Side-chain replacements in a nanobody against a core-binding domain

A binder to this site on the core-binding (CB) domain-containing protein from Bacillales had to cover hydrophobic side chains on helices while also satisfying the exposed backbone and polar groups of an adjoining loop. All structures and binding outcomes described here were computed, not measured.

Target sequence: MEFKDYLMQEYNISESSAKDYVGRFNGIINRGLYNGEDKMTNTLKKAIEKEFPNSKNHYFLTLERYIKYKKRIN

Starting nanobody: EVQLVESGGRLVRTGGSLRLSCAASGSTSSIGRMGWFRQAPGKEREVVALIFAIDGSTWHADFVKGRFTISRDNAKNTVYLQMNSLKPEDTAVYYCAASVPGKGRLYWGQGTQVTVSS

Here is the predicted structure of the unmutated complex.
């Protein structure tokens, strides 16, 4: 199960909305911010806030959903 | 610091297979994540696959699902990208990348060219 499909199924959102989450996850990855943490640590939140100050809550939610997804597929 | 050296890129035919390697050196115990990115001519660099040091879990981009597989060696200093069912649109420079917790950046190799002919 792909992260996009998980988002659509679990949160009942459109494919377009799910692609936005994937895009934000890619943004987190491209900046080297996420290293496999199993929860939203304070260090991770501060790193996201520094890089995405105007949209931090969208990025927090994106990474929280990815962490839940990763636990689901393990 | 972390240094990364890619190898294995070459010309292959459509439908072919190829295995890329990335050897890490330096402060390798600090690496939290390694992965592969690619950049096709005229396009932005995009993430292909990741492997996380903490648990060995992997992630693959949707456009390579079922065709590419990231893995690592027993010493965990080398990662691989097994590329199957190659298509012309997979033609790109493939970069190895690593991240270190708390650094907020990626460490990059110099890249290896993969060319898929019709």
């Amino acid at each position: 199960m792909e992260f996009k499909d998980y988002l659509m199924q679990e949160y009942n959102i459109s494919e377009s909305s799910a692609k936005d989450y994937v895009g934000r996850f890619n943004g987190i990855i491209n900046r080297g911010l996420y290293n496999g943490e199993d929860k939203m640590t304070n260090t991770l939140k501060k790193a996201i806030e520094k890089e995405f100050p105007n949209s931090k809550n969208h990025y927090f939610l994106t990474l929280e959903r990815y962490i839940k997804y990763k636990k689901r597929i393990n | 610091e972390v240094q990364l050296v890619e190898s294995g890129g070459r010309l292959v035919r459509t439908g072919g297979s190829l295995r890329l390697s990335c050897a890490a050196s330096g402060s390798t115990s600090s690496i939290g994540r390694m992965g592969w990115f690619r950049q096709a001519p005229g396009k932005e660099r995009e993430v292909v696959a990741l492997i996380f040091a903490i648990d060995g879990s992997t992630w693959h981009a949707d456009f390579v699902k079922g065709r590419f597989t990231i893995s690592r060696d027993n010493a965990k200093n080398t990662v691989y990208l097994q590329m199957n069912s190659l298509k012309p649109e997979d033609t790109a420079v493939y970069y190895c990348a690593a991240s270190v917790p708390g650094k907020g950046r990626l460490y990059w190799g110099q890249g290896t060219q993969v060319t898929v002919s019709s």

Numbering is sequential along each chain and follows no antibody scheme. In the starting model, binder R33, V47 and L50 gathered around target I29, and binder W59 lay against target F25 and Y66. Binder F52 covered target loop residues Y34, N35 and G36, while CDR3 ran along the target from N30 to N35. Each design was made from the baseline, meaning the best design so far, and compared with it.

1. R33K with S99F made predicted binding much weaker. In CDR1, R33 had hydrogen-bonded to the backbone of target I29 and Y34, and in CDR3, S99 had hydrogen-bonded to target N35. Lysine cannot reproduce arginine's spread of donors, and phenylalanine has no hydroxyl, so either replacement could have been costly. The variant could not be placed reliably, leaving its contacts unknown.

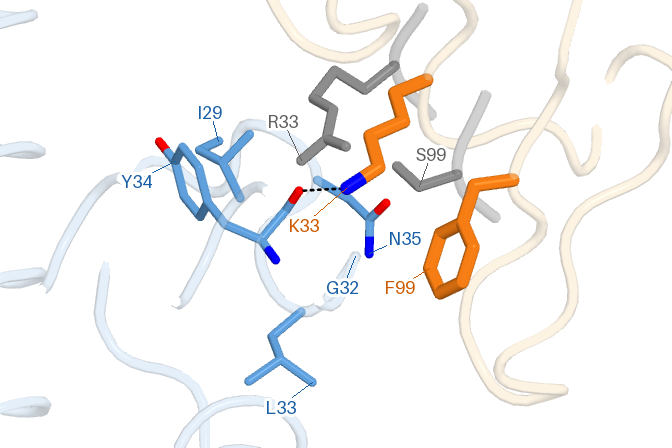
R33K and S99F near target I29, Y34 and N35, with old side chains gray, new ones orange and target residues blue. Only one of the repeated predictions is pictured each time, with dashes for its possible hydrogen bonds; some don't hold up in repeat predictions, and the text doesn't count them.

2. Introducing G32Y and L106F greatly decreased the binder's predicted affinity. Binder G32 in CDR1 had grazed target N35, while L106 in CDR3 had rested on target N30 and G32. Aromatic rings may have been too bulky there, although no dependable model of the complex emerged to show it.

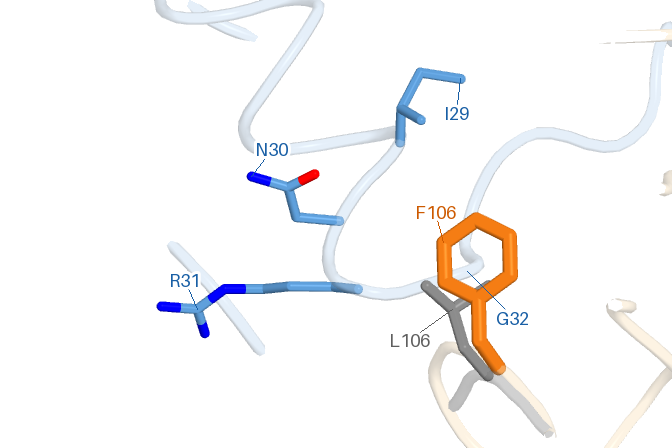
L106F overlaid on the baseline pose, near target N30 and G32.

3. The computed outcome of F52S with V100S was a large loss of binding. F52 in CDR2 had spanned target Y34 to G36, whereas binder V100 had only brushed target N35. The new arrangement was uncertain, but removing the ring that covered this loop seemed the likelier cause.

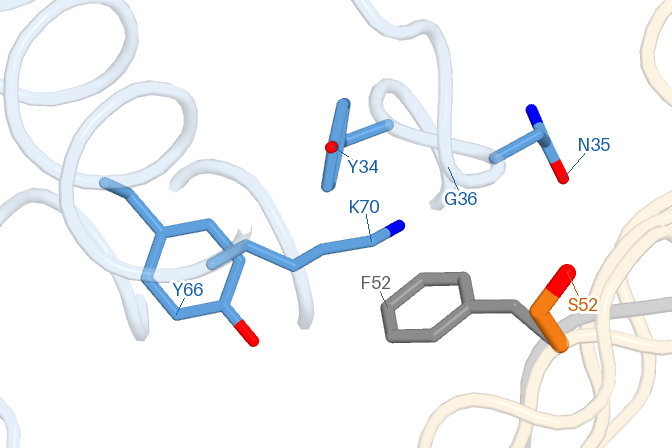
F52S overlaid on the baseline pose, near target Y34, N35 and G36.

4. F52L, D55G and P101S together made modelled binding far weaker. Leucine kept binder position 52 hydrophobic but gave up the flat aromatic face. Binder D55 had been just within reach of target K70, and P101 had leaned on target N35. Glycine and serine may also have loosened the binder's loops, but no trustworthy geometry was available to check this.

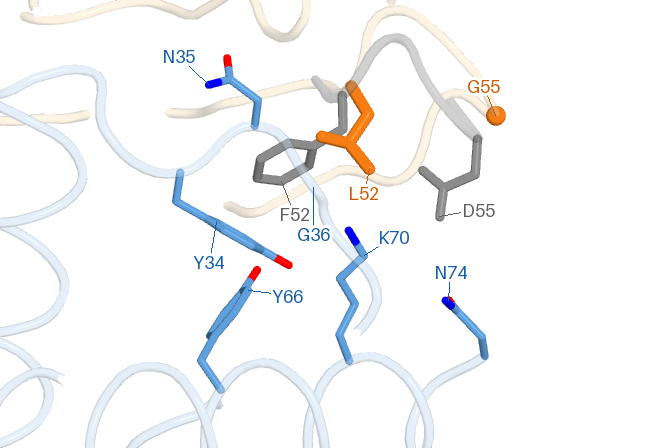
F52L and D55G overlaid on the baseline pose, near target Y34, G36 and K70.

5. Introducing R33K, F52I and I54Y sharply decreased predicted affinity. All the original residues had engaged the same target loop, with binder I54 sitting against target G36. Changing the donor and both hydrophobic shapes at once plausibly spoiled that fit, though the variant's position remained unresolved.

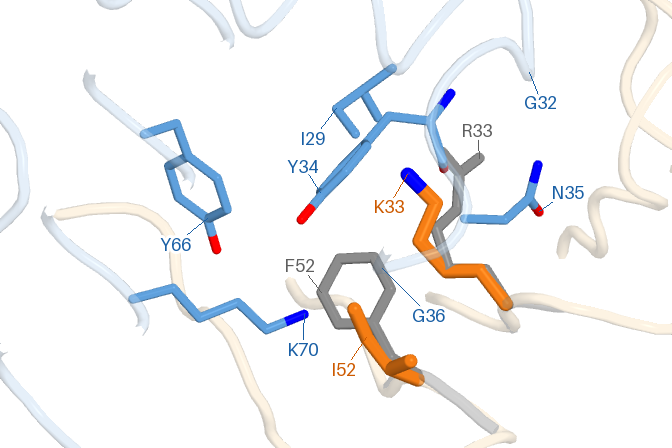
R33K and F52I overlaid on the baseline pose, near target I29, Y34 and G36.

6. The predicted outcome of S57I with G104D was a loss of binding. Binder S57 had skirted target K70, and G104 had lightly touched target R31, G32 and L33. Such marginal contacts explained little, and the new ones were uncertain. One possibility was that a carboxylate suited the surroundings of target L33 poorly.

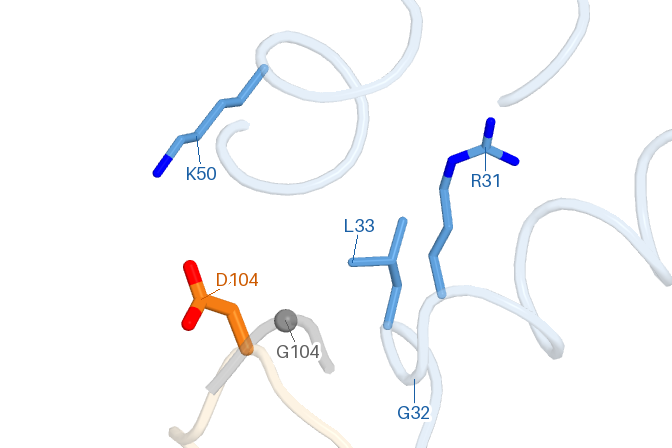
G104D beside target R31, G32 and L33.

7. F52K, S57D and P101F made computed binding much weaker. A flexible cation replaced the ring over target Y34 to G36, and a bulky ring replaced the proline against target N35. Binder D57 could in principle have paired with target K70, but there was no credible bound structure to support that.

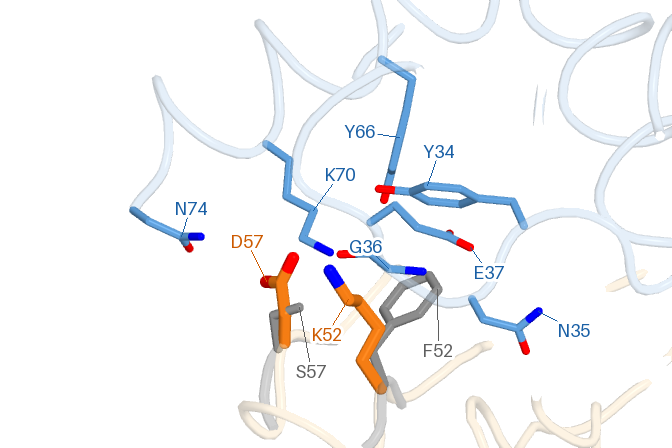
F52K and S57D overlaid on the baseline pose, near target Y34, N35 and K70.

8. Introducing S99Y, G104D and R105S into CDR3 decreased predicted affinity. R105 had hydrogen-bonded to target R31 backbone to backbone, which serine could also do. S99 had fitted against target G32 and N35, where tyrosine may have been too large. With the placement uncertain, these effects could not be separated.

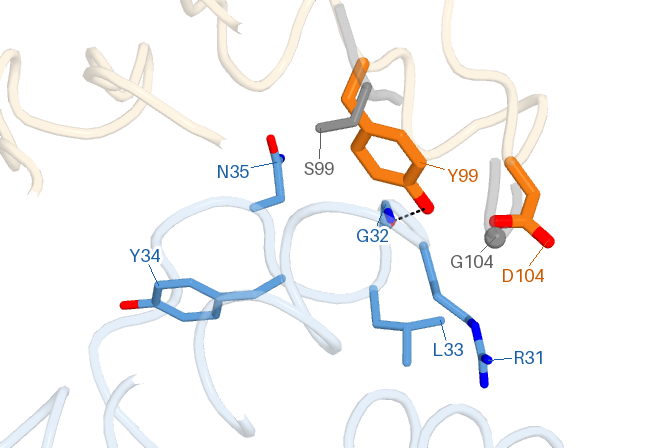
S99Y and G104D beside target G32, L33 and N35.

9. The predicted outcome of I54V with G104W was a gain in binding. Binder V54 kept the contact with target G36. Where glycine had scarcely reached the target, W104 now lay against L33 and the helical residues T43 and A47. Binder D62 also gained a salt bridge to target K4, and S99 traded packing on target G32 for a hydrogen bond to its backbone. Burial of nonpolar surface by the indole was the likeliest benefit, though neither replacement was tested alone. This design became the baseline.

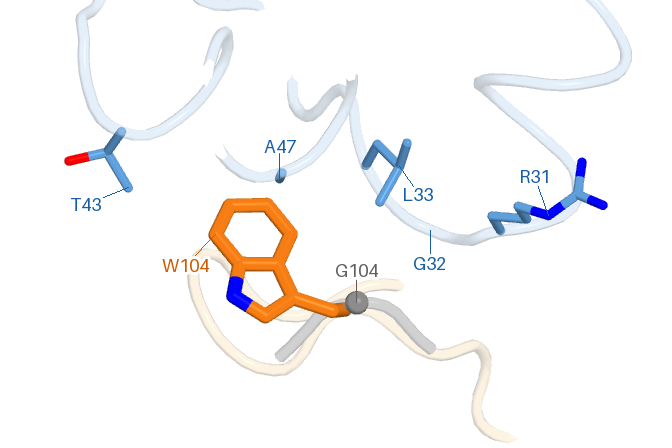
G104W beside target L33, T43 and A47.

10. G32L with S57Y made predicted binding far weaker. These small binder residues had only skimmed target N35 and K70, respectively, and the variant had no well-defined pose. As in design 2, enlarging binder G32 may have crowded the interface or altered the CDR1 backbone.

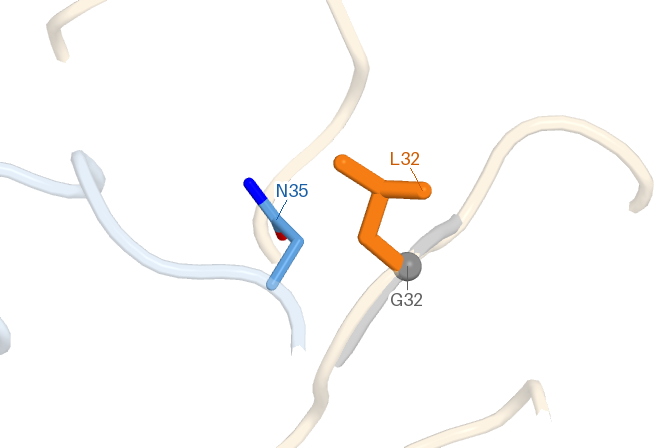
Binder G32L overlaid on the baseline pose, near target N35.

11. Introducing F52Y and P101E greatly decreased computed affinity. Both original residues had pressed against target N35, and the replacements added a hydroxyl and a charge. The hydroxyl may have lacked room or a partner over the target loop, but without a reliable structure neither replacement could be singled out.

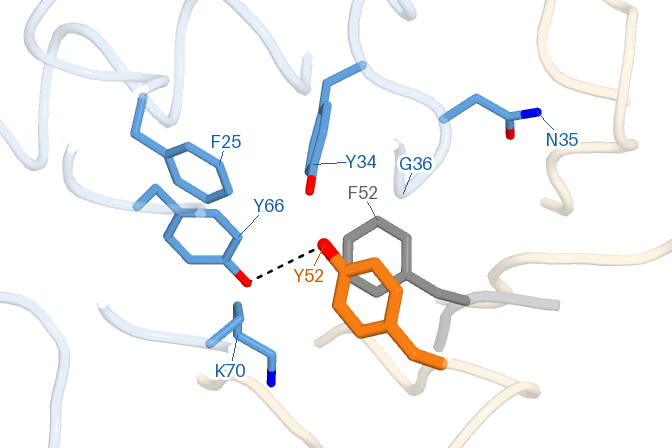
F52Y beside target Y34, N35, G36 and Y66.

12. The modelled outcome of S57T, K103R and W104Y was a loss of binding. Binder S57 had hardly met target K70, and K103 had no persistent target contact. Tyrosine may have covered target L33, T43 and A47 less fully than tryptophan, though its contacts could not be established.

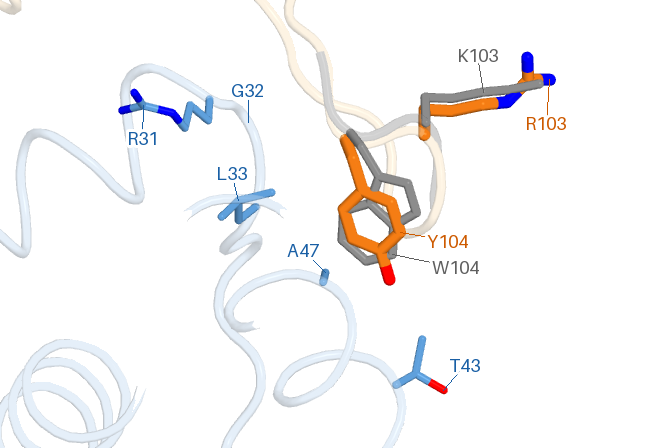
W104Y and K103R, shown with target L33, T43 and A47.

13. G32T with R33I made predicted binding much weaker. Isoleucine could not supply arginine's hydrogen bonds to the backbone of target I29 and Y34, and threonine added bulk near target N35. Adjacent β-branched residues might also have strained CDR1, but the complex was too uncertain to tell.

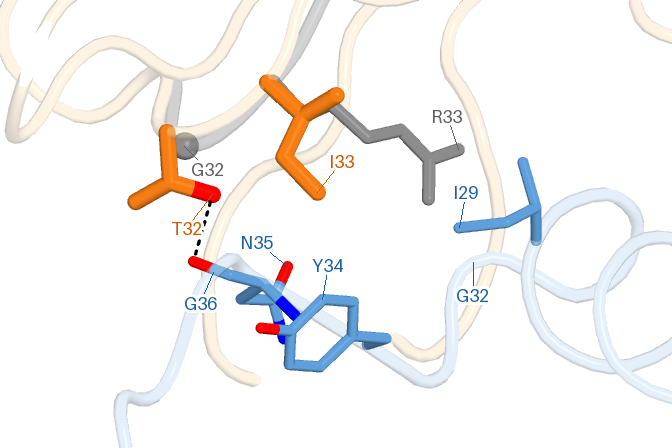
Binder R33I and G32T near target I29, Y34 and N35.

14. Introducing S57T, P101E and K103R steeply decreased predicted affinity. Of the original binder residues, only P101 had made substantial contact, against target N35, and the variant found no convincing placement. S57T and K103R had also appeared together in design 12, so the loss could not simply be assigned to the glutamate.

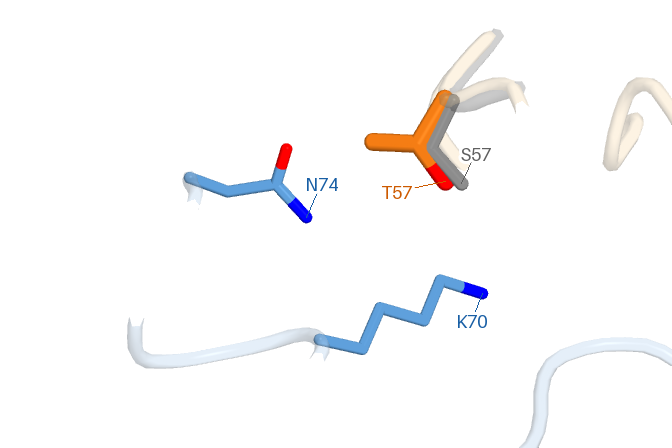
S57T beside target K70 and N74.

15. The computed outcome of V100H with W104I was a large loss of binding. Binder V100 had been peripheral to target N35, whereas W104 had stretched across target L33, T43 and A47. The new contacts were unresolved, but the result was consistent with that patch preferring a broad ring.

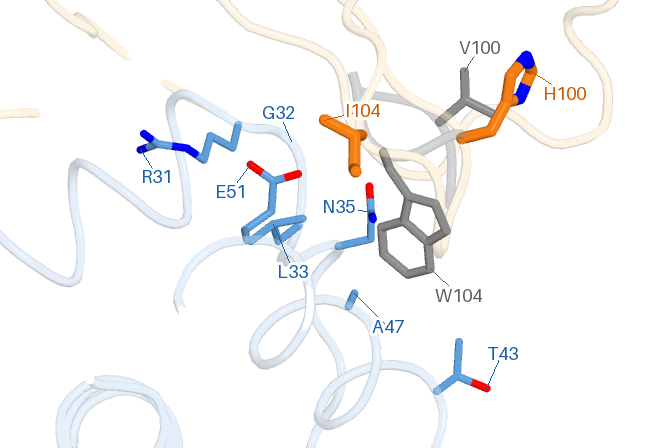
W104I and V100H near target L33, N35, T43 and A47.

16. R33F, A53S and P101E made predicted binding much stronger. Binder F33 still lay against target I29, without arginine's hydrogen bonds. E101 took over proline's contact with target N35, and S53, like alanine, made no lasting target contact. Binder D62 added packing against target K4, while S99 lost its bond to the target G32 backbone. Phenylalanine may have matched hydrophobic I29 while avoiding the cost of burying a charge, but the contacts did not explain so large a gain. Since P101E had also featured in designs 11 and 14, the credit belonged to the combination, which became the baseline.

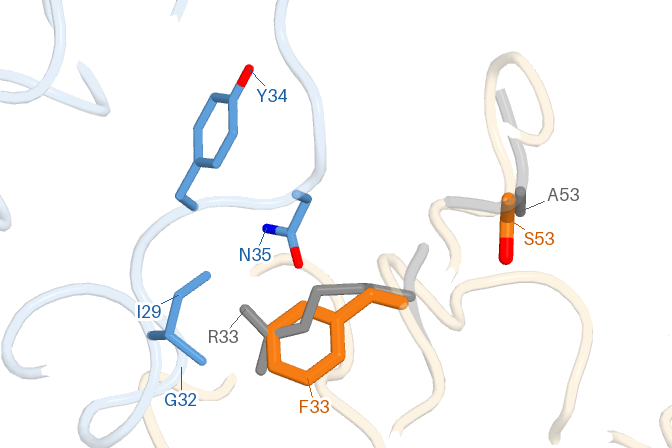
R33F and A53S, shown with target I29, Y34 and N35.

17. Introducing G32T and F52K into the binder greatly decreased its modelled affinity. This again enlarged the glycine near target N35 and exchanged the ring over target Y34 to G36 for a charge. No secure pose resulted, and either replacement could have disturbed the fit to that loop.

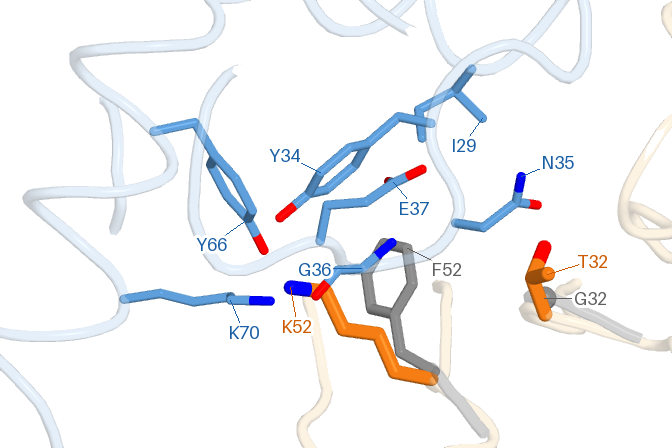
Binder F52K and G32T overlaid on the baseline pose, near target Y34, N35 and G36.

18. The predicted outcome of S57D with E101F was a large loss of binding. Binder D57 packed against target K70 without forming a salt bridge, and F101 met target N35 as glutamate had. These contacts did not account for the loss. Desolvating the aspartate, or setting a hydrophobic ring against a polar amide, may have contributed.

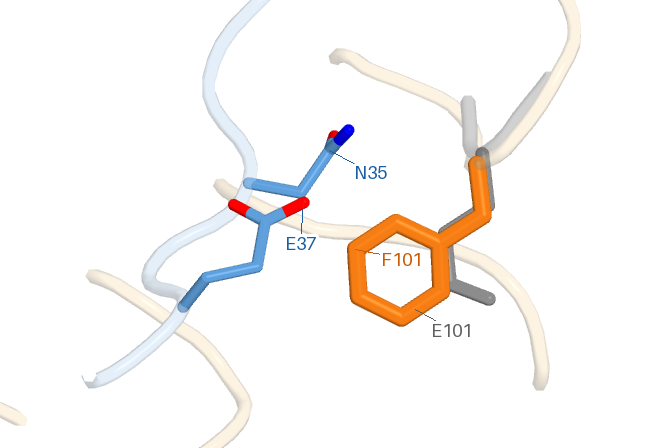
E101F beside target N35 and E37.

Design 16 was the best overall, with far stronger predicted binding than the start and a confidently modelled interface. It carried R33F, A53S, I54V, P101E and G104W.

Final nanobody: EVQLVESGGRLVRTGGSLRLSCAASGSTSSIGFMGWFRQAPGKEREVVALIFSVDGSTWHADFVKGRFTISRDNAKNTVYLQMNSLKPEDTAVYYCAASVEGKWRLYWGQGTQVTVSS

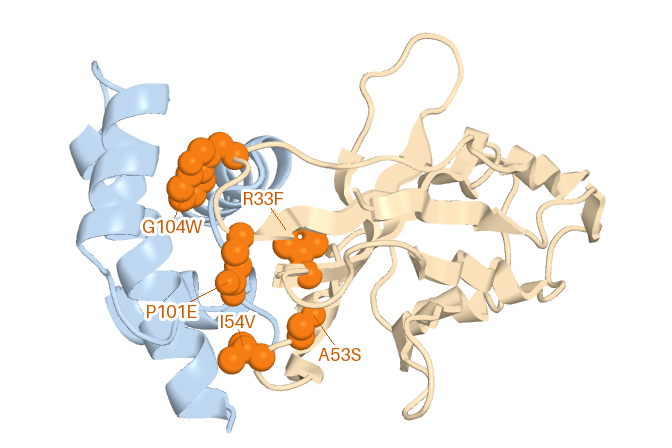
The final complex, with the target pale blue, the binder pale orange and side chains that differ from the start as orange spheres.

The predictions favored a binder with aromatic side chains at particular positions: F33 on target I29, F52 over target Y34 to G36, and W104 across target L33, T43 and A47. Around target N35 they favored a small hydrogen-bonding S99 and accepted E101 in the company of F33 and S53. Valine at binder position 54 sufficed against target G36.

Other binder residues supported the modelled interface but were never varied. L50 and W59 covered target F25, the R105 backbone bonded to target R31, and D62 and K65 formed salt bridges with target K4 and D5, respectively. The final model also kept binder L106 against target N30 and G32 and paired D55 with target K70.

The predictions disfavored every design that replaced binder F52 or W104, enlarged binder G32 or S99, or altered S57. Because replacements always came in groups, these were trends and not isolated effects. Together they favored broad rings on the target's hydrophobic patches and loop surface, with the binder kept small at positions 32, 57 and 99.